Q: What is the target, and where is the site?

A: It is a DUF4160 domain-containing protein from Pseudomonadota. The site is mostly helical, with nearby strand and loop residues. All structures and binding outcomes here are computed predictions, not laboratory measurements.

Q: The target sequence is: MTTKYRFREKYRIQLREKDHPPPHVHLTGGGMDVMLSLETVEVMMGKAPPLIIKEALAWVSAHQMQLLEDWKRCYP

The starting binder, a nanobody, is: QVQLQESGGGLVQAGGSLRLSCAVSGSSIDDSIIDWYRQAPGKQRELVASLLSGSFTKYADSVKGRFTITRDNAKNTVYLQMNSLKPEDTAVYYCHALVEIDVEAFESADYWGQGTQVTVSS

Here is the predicted structure of the unmutated complex.
Amino acid sequence: MTTKYRFREKYRIQLREKDHPPPHVHLTGGGMDVMLSLETVEVMMGKAPPLIIKEALAWVSAHQMQLLEDWKRCYP
Amino acid sequence: QVQLQESGGGLVQAGGSLRLSCAVSGSSIDDSIIDWYRQAPGKQRELVASLLSGSFTKYADSVKGRFTITRDNAKNTVYLQMNSLKPEDTAVYYCHALVEIDVEAFESADYWGQGTQVTVSS
């Protein structure tokens, strides 16, 4: 598990090893675990405050290509 | 009560600069995502810049390298520095805030300023 981004003190965007397709990352912190699709840049599963979702999706969108490359390395 | 007040608009020649201000009252800008939008006559309102978590900013392609969004926490104010202005930048500029209302209930609210006119003459 690798933290790719940390924001607002307690929230993180994490890539998890051997996670199942489709490609995704996890938004965690504050007791939440939200799956964000790397293909569509949308929430796949889970709930979080709209402000936190908006920032997380904006960050994933800005780093989408790198995150997809990192996902591929975890699933050769 | 959260309120946003824009200022700093005006008439400027192409190539010139303006700095817009968005003064926020009723909430801290640290608890918000602050955006600048603009709307030209007959067009849809479009996102210009976002200030997400202090060090993370986002810009429309049409303004990258020319506009900079910044903040002053002591004044609870967000700025949009607009350089190398073009006639195409002529619009009403709006400040927008998405404010966290209740973290446990997952509630956020949107607030808009009244707008400030920017006119860039050729």

Numbering runs sequentially along each chain, without an antibody scheme. What does the binder mutation S53K, in CDR2, do in the first round?

A: It scores below the starting design, which stays. Ser53 hydrogen-bonds to the target's Tyr5 and Glu55 and rests against Arg8. With lysine, the model cannot place the binder reliably. A long, charged side chain may not fit where the small hydroxyl sits.

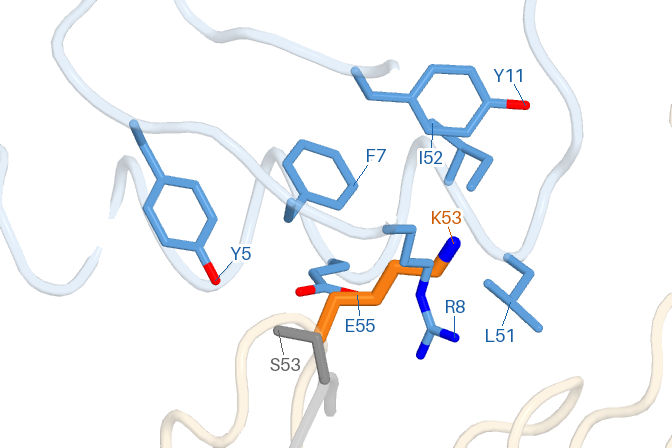
S53K overlaid on the earlier pose, with the old side chain gray, the new one orange, and target residues including Tyr5, Arg8 and Glu55 blue. Each close-up shows one of several predicted models, with close polar atoms joined by dashes; the text counts only contacts that most of the models share.

Q: What about K58P, also in CDR2?

A: By the model it is more likely to bind, and it becomes the best design so far. Neither lysine nor proline here keeps steady contact with the target. The binder's Phe56 gains contact with target Tyr5, while its Asp30 and Ser32 lose backbone hydrogen bonds to target Arg8. These shifts do not clearly explain the gain.

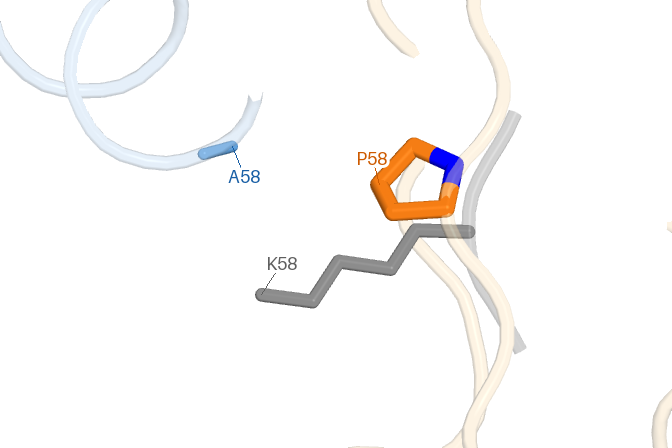
K58P in the binder, shown with the target's Ala58.

Q: How does L52F+E100D fare?

A: The pair scores above the best design so far, and both are kept. In CDR2, Leu52 touches target Glu55, whereas Phe52 also reaches Lys54 and Ala58. In CDR3, the shorter Asp100 keeps glutamate's contact with target Leu51. The binder's Asp30 also regains its bond to Arg8. The broad ring plausibly covers the helix better, but this round cannot separate the mutations.

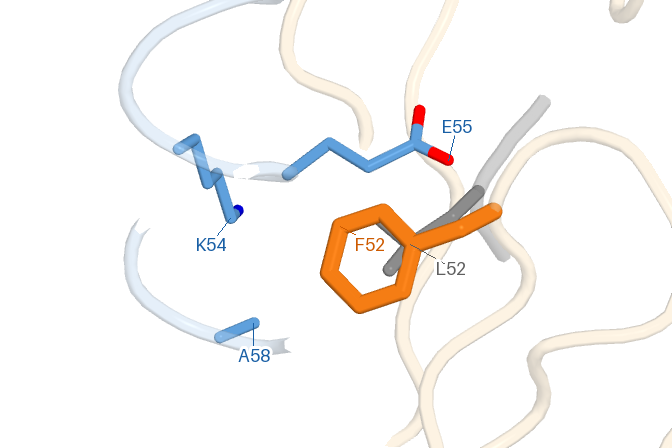
L52F with target Lys54, Glu55 and Ala58.

Q: And I33W+F52R?

A: It is far less likely to bind, by the model, and is dropped. Ile33, in CDR1, lies against target Leu51 and Lys54, and the binder's Phe52 covers the adjoining helix surface. The variant has no dependable placement. Tryptophan's bulk, arginine's charge or both could be responsible.

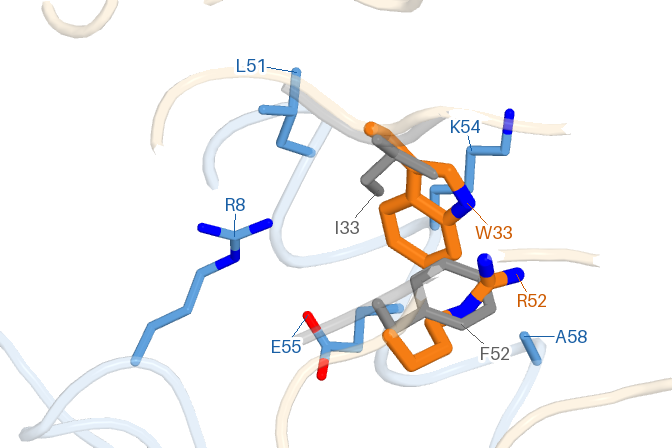
I33W+F52R overlaid on the earlier pose, with target Leu51, Lys54, Glu55 and Ala58.

Q: What happens with D100N?

A: It scores about level with the best design so far, so Asp100 stays. Both side chains lie against target Leu51. They are similar in size, which suggests that the negative charge matters little in this setting.

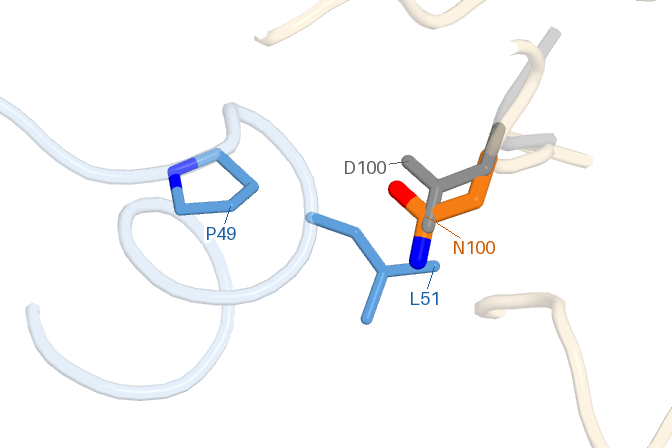
D100N with target Pro49 and Leu51.

Q: What comes of D31L+S53G?

A: This variant scores below the best design so far and is set aside. Binder position 31, in CDR1, only grazes target Leu51 either way. Gly53 keeps a backbone hydrogen bond to target Glu55 but loses serine's side-chain bond to it and the contact with Arg8. The binder's Gly54 gains a backbone bond to Glu55, and its Phe106 meets target Pro50. Losing the hydroxyl may outweigh those gains, though D31L could contribute.

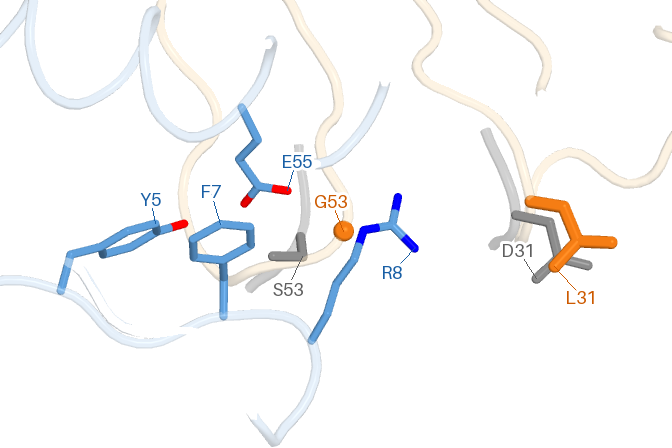
D31L+S53G with target Tyr5, Phe7, Arg8 and Glu55.

Q: How about L98F, in CDR3?

A: The model rates it more likely to bind, and Phe98 is carried forward. Leucine contacts target Leu51 and Lys54, and the ring adds Pro50. Nearby, the binder's Asp100 hydrogen-bonds to the Leu51 backbone, its Val103 meets target Pro49, and its Ile33 reaches target Glu55. Target Lys54 loses a salt bridge with binder Asp35 and contact with Phe52. Broader packing on the nonpolar proline and leucine patch seems worth that trade.

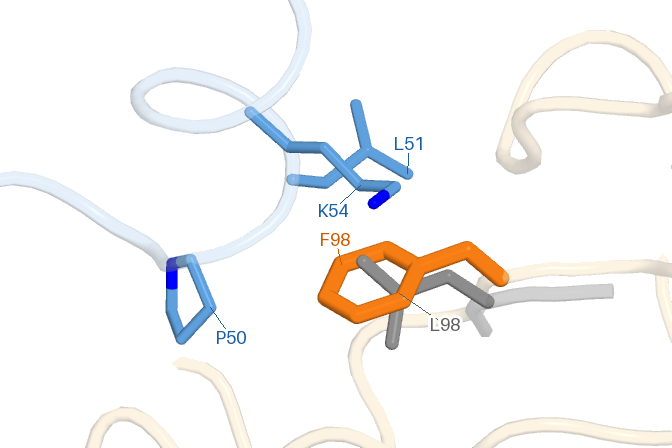
L98F with target Pro50, Leu51 and Lys54.

Q: What does F56L do in CDR2?

A: It scores below the best design so far, so Phe56 remains. The ring spans target Tyr5, Ala58, Trp59 and Ala62, while leucine reaches only Ala58 and Trp59. The binder's Ile33 also loses target Glu55. Leucine is probably too small to cover this partly aromatic surface.

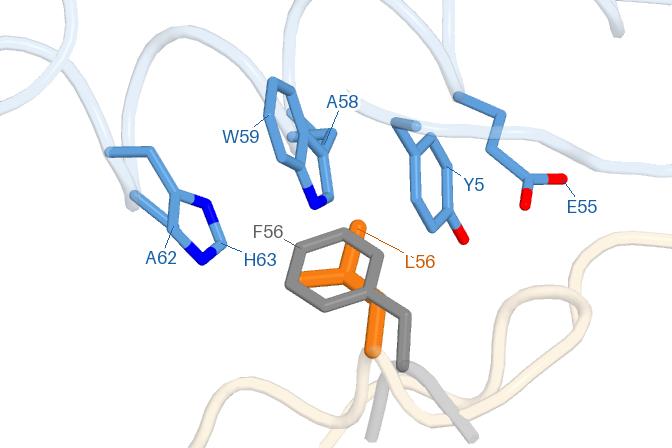
F56L with target residues including Tyr5, Ala58, Trp59 and Ala62.

Q: And the round with G54S+V99T?

A: The variant is about as likely to bind, by the model, and neither mutation is kept. Binder position 54, in CDR2, makes no lasting contact either way. In CDR3, Thr99 just brushes target Leu51, where valine has no steady contact. The binder's Phe52 gains a backbone hydrogen bond to target Arg8, its Ser53 trades Arg8 contact for a bond to Tyr5, and its Ile33 loses Glu55. These changes may simply cancel.

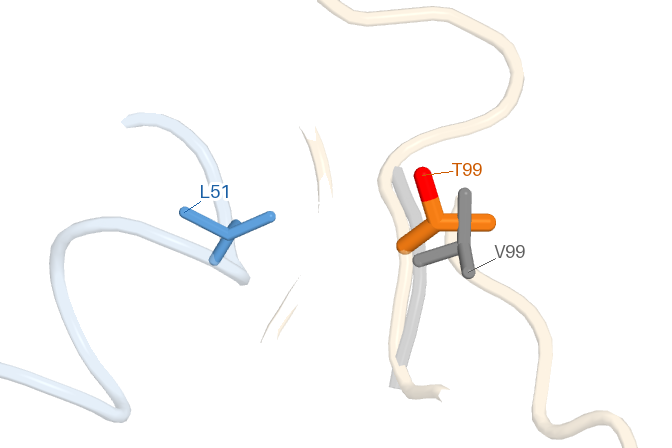
V99T with target Leu51.

Q: What is the result of S53P?

A: It scores far below the best design so far, and serine stays. Proline touches target Arg8 and Leu51, but both the side-chain and backbone hydrogen bonds to Glu55 disappear. In the binder's CDR1, Asp30 and Ser32 lose their bonds to Arg8, and Ile33 loses Glu55. Proline lacks a hydroxyl and a backbone NH, and its rigidity may unsettle the neighboring loop too.

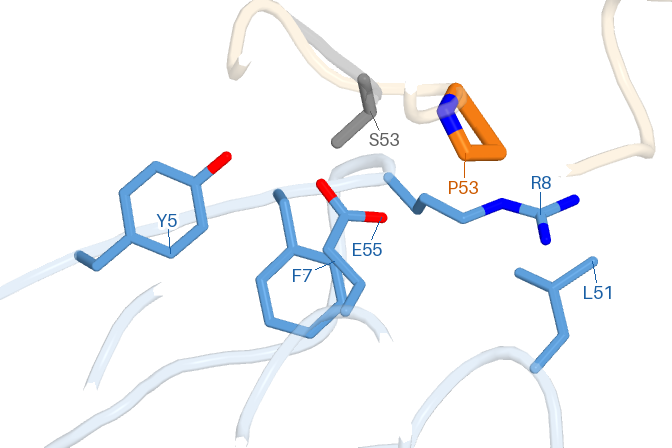
S53P with target residues including Arg8, Leu51 and Glu55.

Q: Where does D30N+P58L land?

A: It scores above the best design so far and takes its place. Asn30, in CDR1, keeps the backbone hydrogen bond to target Arg8. The binder's Leu58 skims target Ala58 and Ala62, where proline has no steady contact, and its Phe56 exchanges target Ala62 for Glu55. Such small changes leave the gain unexplained, and neither mutation can take sole credit.

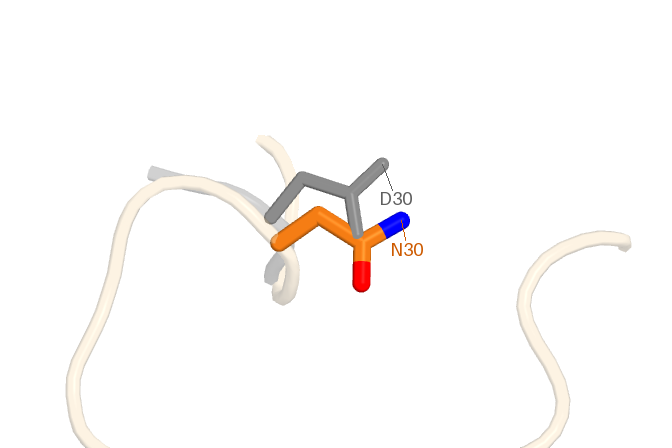
D30N, with no target residue near enough to draw.

Q: What about F98L, which restores the starting residue?

A: Leucine makes the design less likely to bind, by the model, so Phe98 stays. Leu98 holds target Leu51 and Lys54 but misses Pro50. The binder's Asp100 loses its bond to Leu51, Val103 loses target Pro49, and Phe106 loses Pro50. The salt bridge from binder Asp35 to Lys54 returns, again suggesting that it is worth less than the packing around the ring.

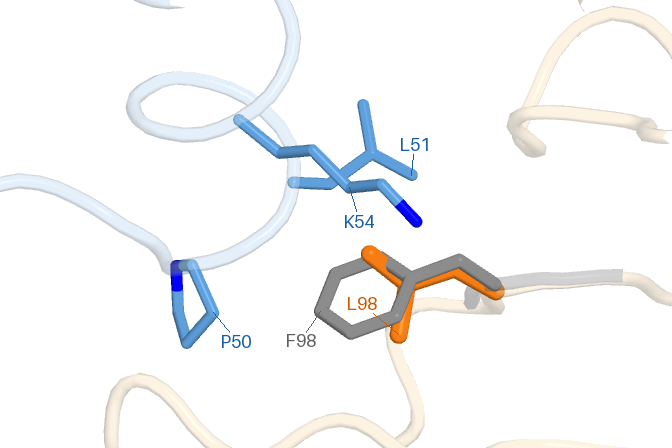
F98L with target Pro50, Leu51 and Lys54.

Q: How does F52R do on its own?

A: It scores far below the best design so far and is discarded. Phe52 sits against target Glu55 and Ala58, whereas arginine only grazes them and Lys54. The binder's Phe56 shifts from Glu55 back to target Ala62. No salt bridge appears between the arginine and Glu55, so this spot seems to favor nonpolar packing over an opposite charge.

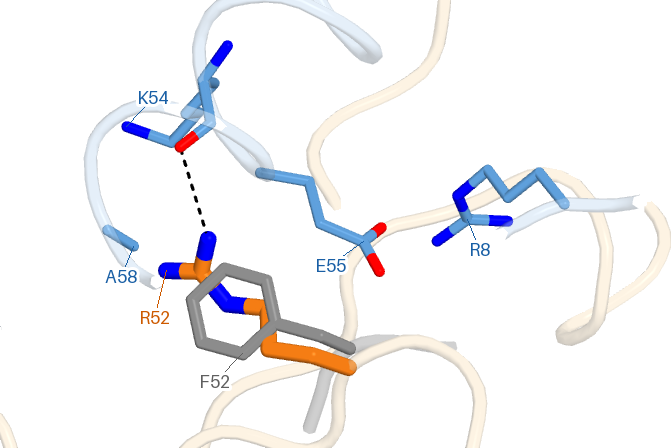
F52R with target Arg8, Lys54, Glu55 and Ala58.

Q: And I33L+F56K?

A: By the model, this pair is far less likely to bind, and neither is kept. Ile33 contacts target Leu51, Lys54 and Glu55, and Phe56 covers target Tyr5, Glu55, Ala58 and Trp59. No trustworthy arrangement emerges for the variant. Swapping the ring for a charged chain is a plausible cause, but leucine's different branching could matter too.

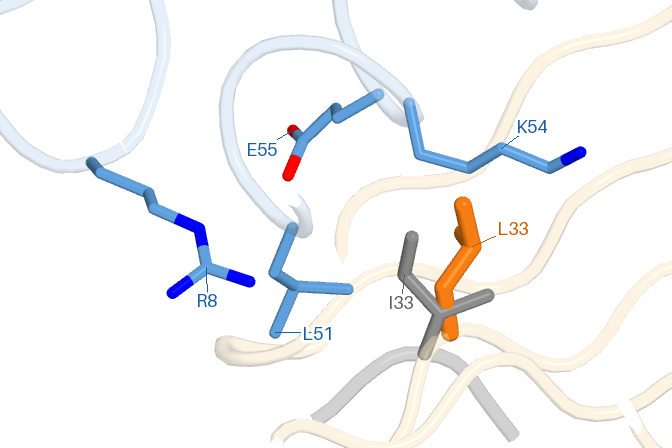
I33L with target Arg8, Leu51, Lys54 and Glu55.

Q: What does F52Y+S108T give?

A: The variant scores below the best design so far, which stands. Tyr52 keeps the contacts with target Glu55 and Ala58, and Thr108, in CDR3, keeps serine's contact with target Pro50. The only loss is between binder Ile33 and Glu55. The contacts do not reveal whether the added hydroxyl or the added methyl is responsible.

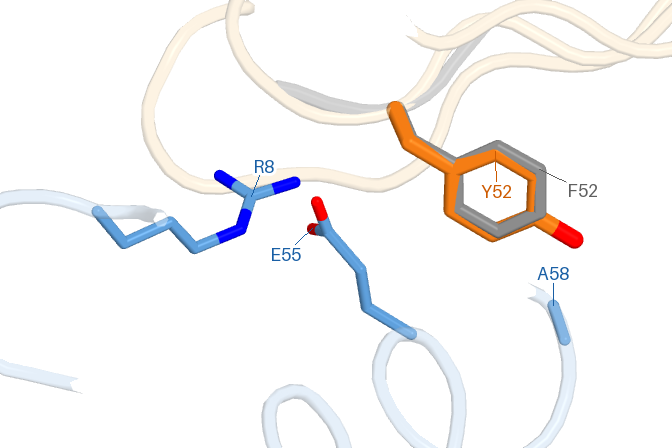
F52Y with target Arg8, Glu55 and Ala58.

Q: How does F98I compare?

A: Isoleucine scores far below phenylalanine, which is retained. It touches only target Lys54, giving up Pro50 and Leu51. The binder's Ser108 also loses Pro50, and its Ile33 loses target Glu55. Because it branches close to the backbone, isoleucine probably reaches this patch even less well than leucine.

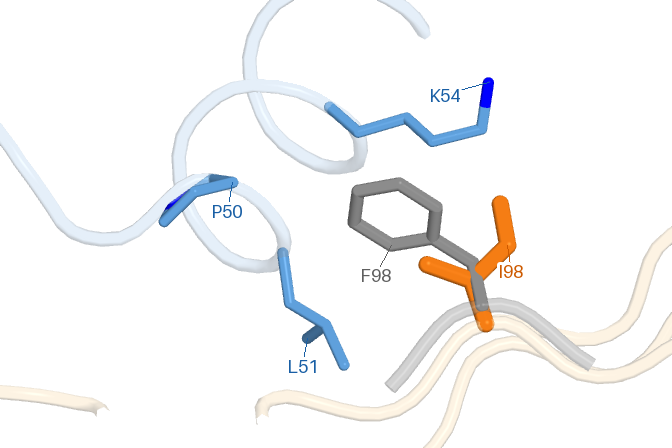
F98I with target Pro50, Leu51 and Lys54.

Q: What happens with F106V+S108N, both in CDR3?

A: The model finds it far less likely to bind, and both are dropped. Phe106 lies along target Lys47, Ala48, Pro49 and Pro50, with the binder's Ser108 also on Pro50. Neither replacement holds a steady contact. The binder's Asp100 loses its bond to target Leu51, and its Val103 leaves Pro49. This stretch of CDR3 appears to lose its hold, though each mutation's share is unknown.

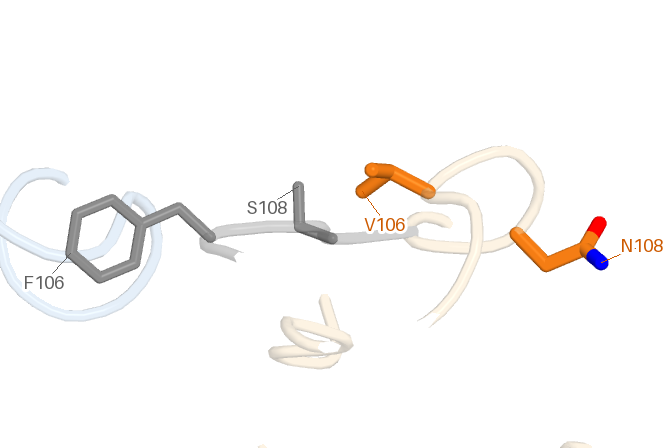
F106V+S108N with the earlier binder overlaid on the new pose and no target residue near enough to draw.

Q: Which design is best overall?

A: The one carrying D30N+L52F+K58L+L98F+E100D. It scores far above the start, and its predicted interface is confident. Its sequence is: QVQLQESGGGLVQAGGSLRLSCAVSGSSINDSIIDWYRQAPGKQRELVASLFSGSFTLYADSVKGRFTITRDNAKNTVYLQMNSLKPEDTAVYYCHAFVDIDVEAFESADYWGQGTQVTVSS

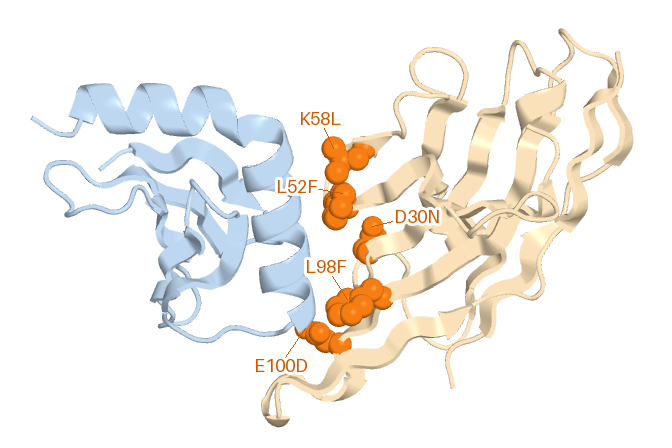
The whole final complex, with the target pale blue, the binder pale orange, and side chains that differ from the start as orange spheres.

Q: What does this target want from a binder?

A: The predictions favor aromatic packing around a small polar anchor. The clearest cases are the binder's Phe98 on target Pro50, Leu51 and Lys54, and its Phe56 across target Tyr5, Ala58 and Trp59. Smaller aliphatic replacements score lower at both. Phe52, on target Glu55 and Ala58, is strongly preferred to arginine. Phe106 along the target loop and Ile33 against the helix also look important, though they change only in paired mutations.

The anchor is the binder's Ser53, which hydrogen-bonds to target Tyr5 and Glu55, while binder positions 30 and 32 add backbone bonds to target Arg8. Binder position 100 accepts aspartate or asparagine about equally where they are compared.

The predictions argue against lysine or proline at binder position 53, arginine at 52, and shrinking the rings at 56 or 98, even when a smaller residue at 98 restores a salt bridge.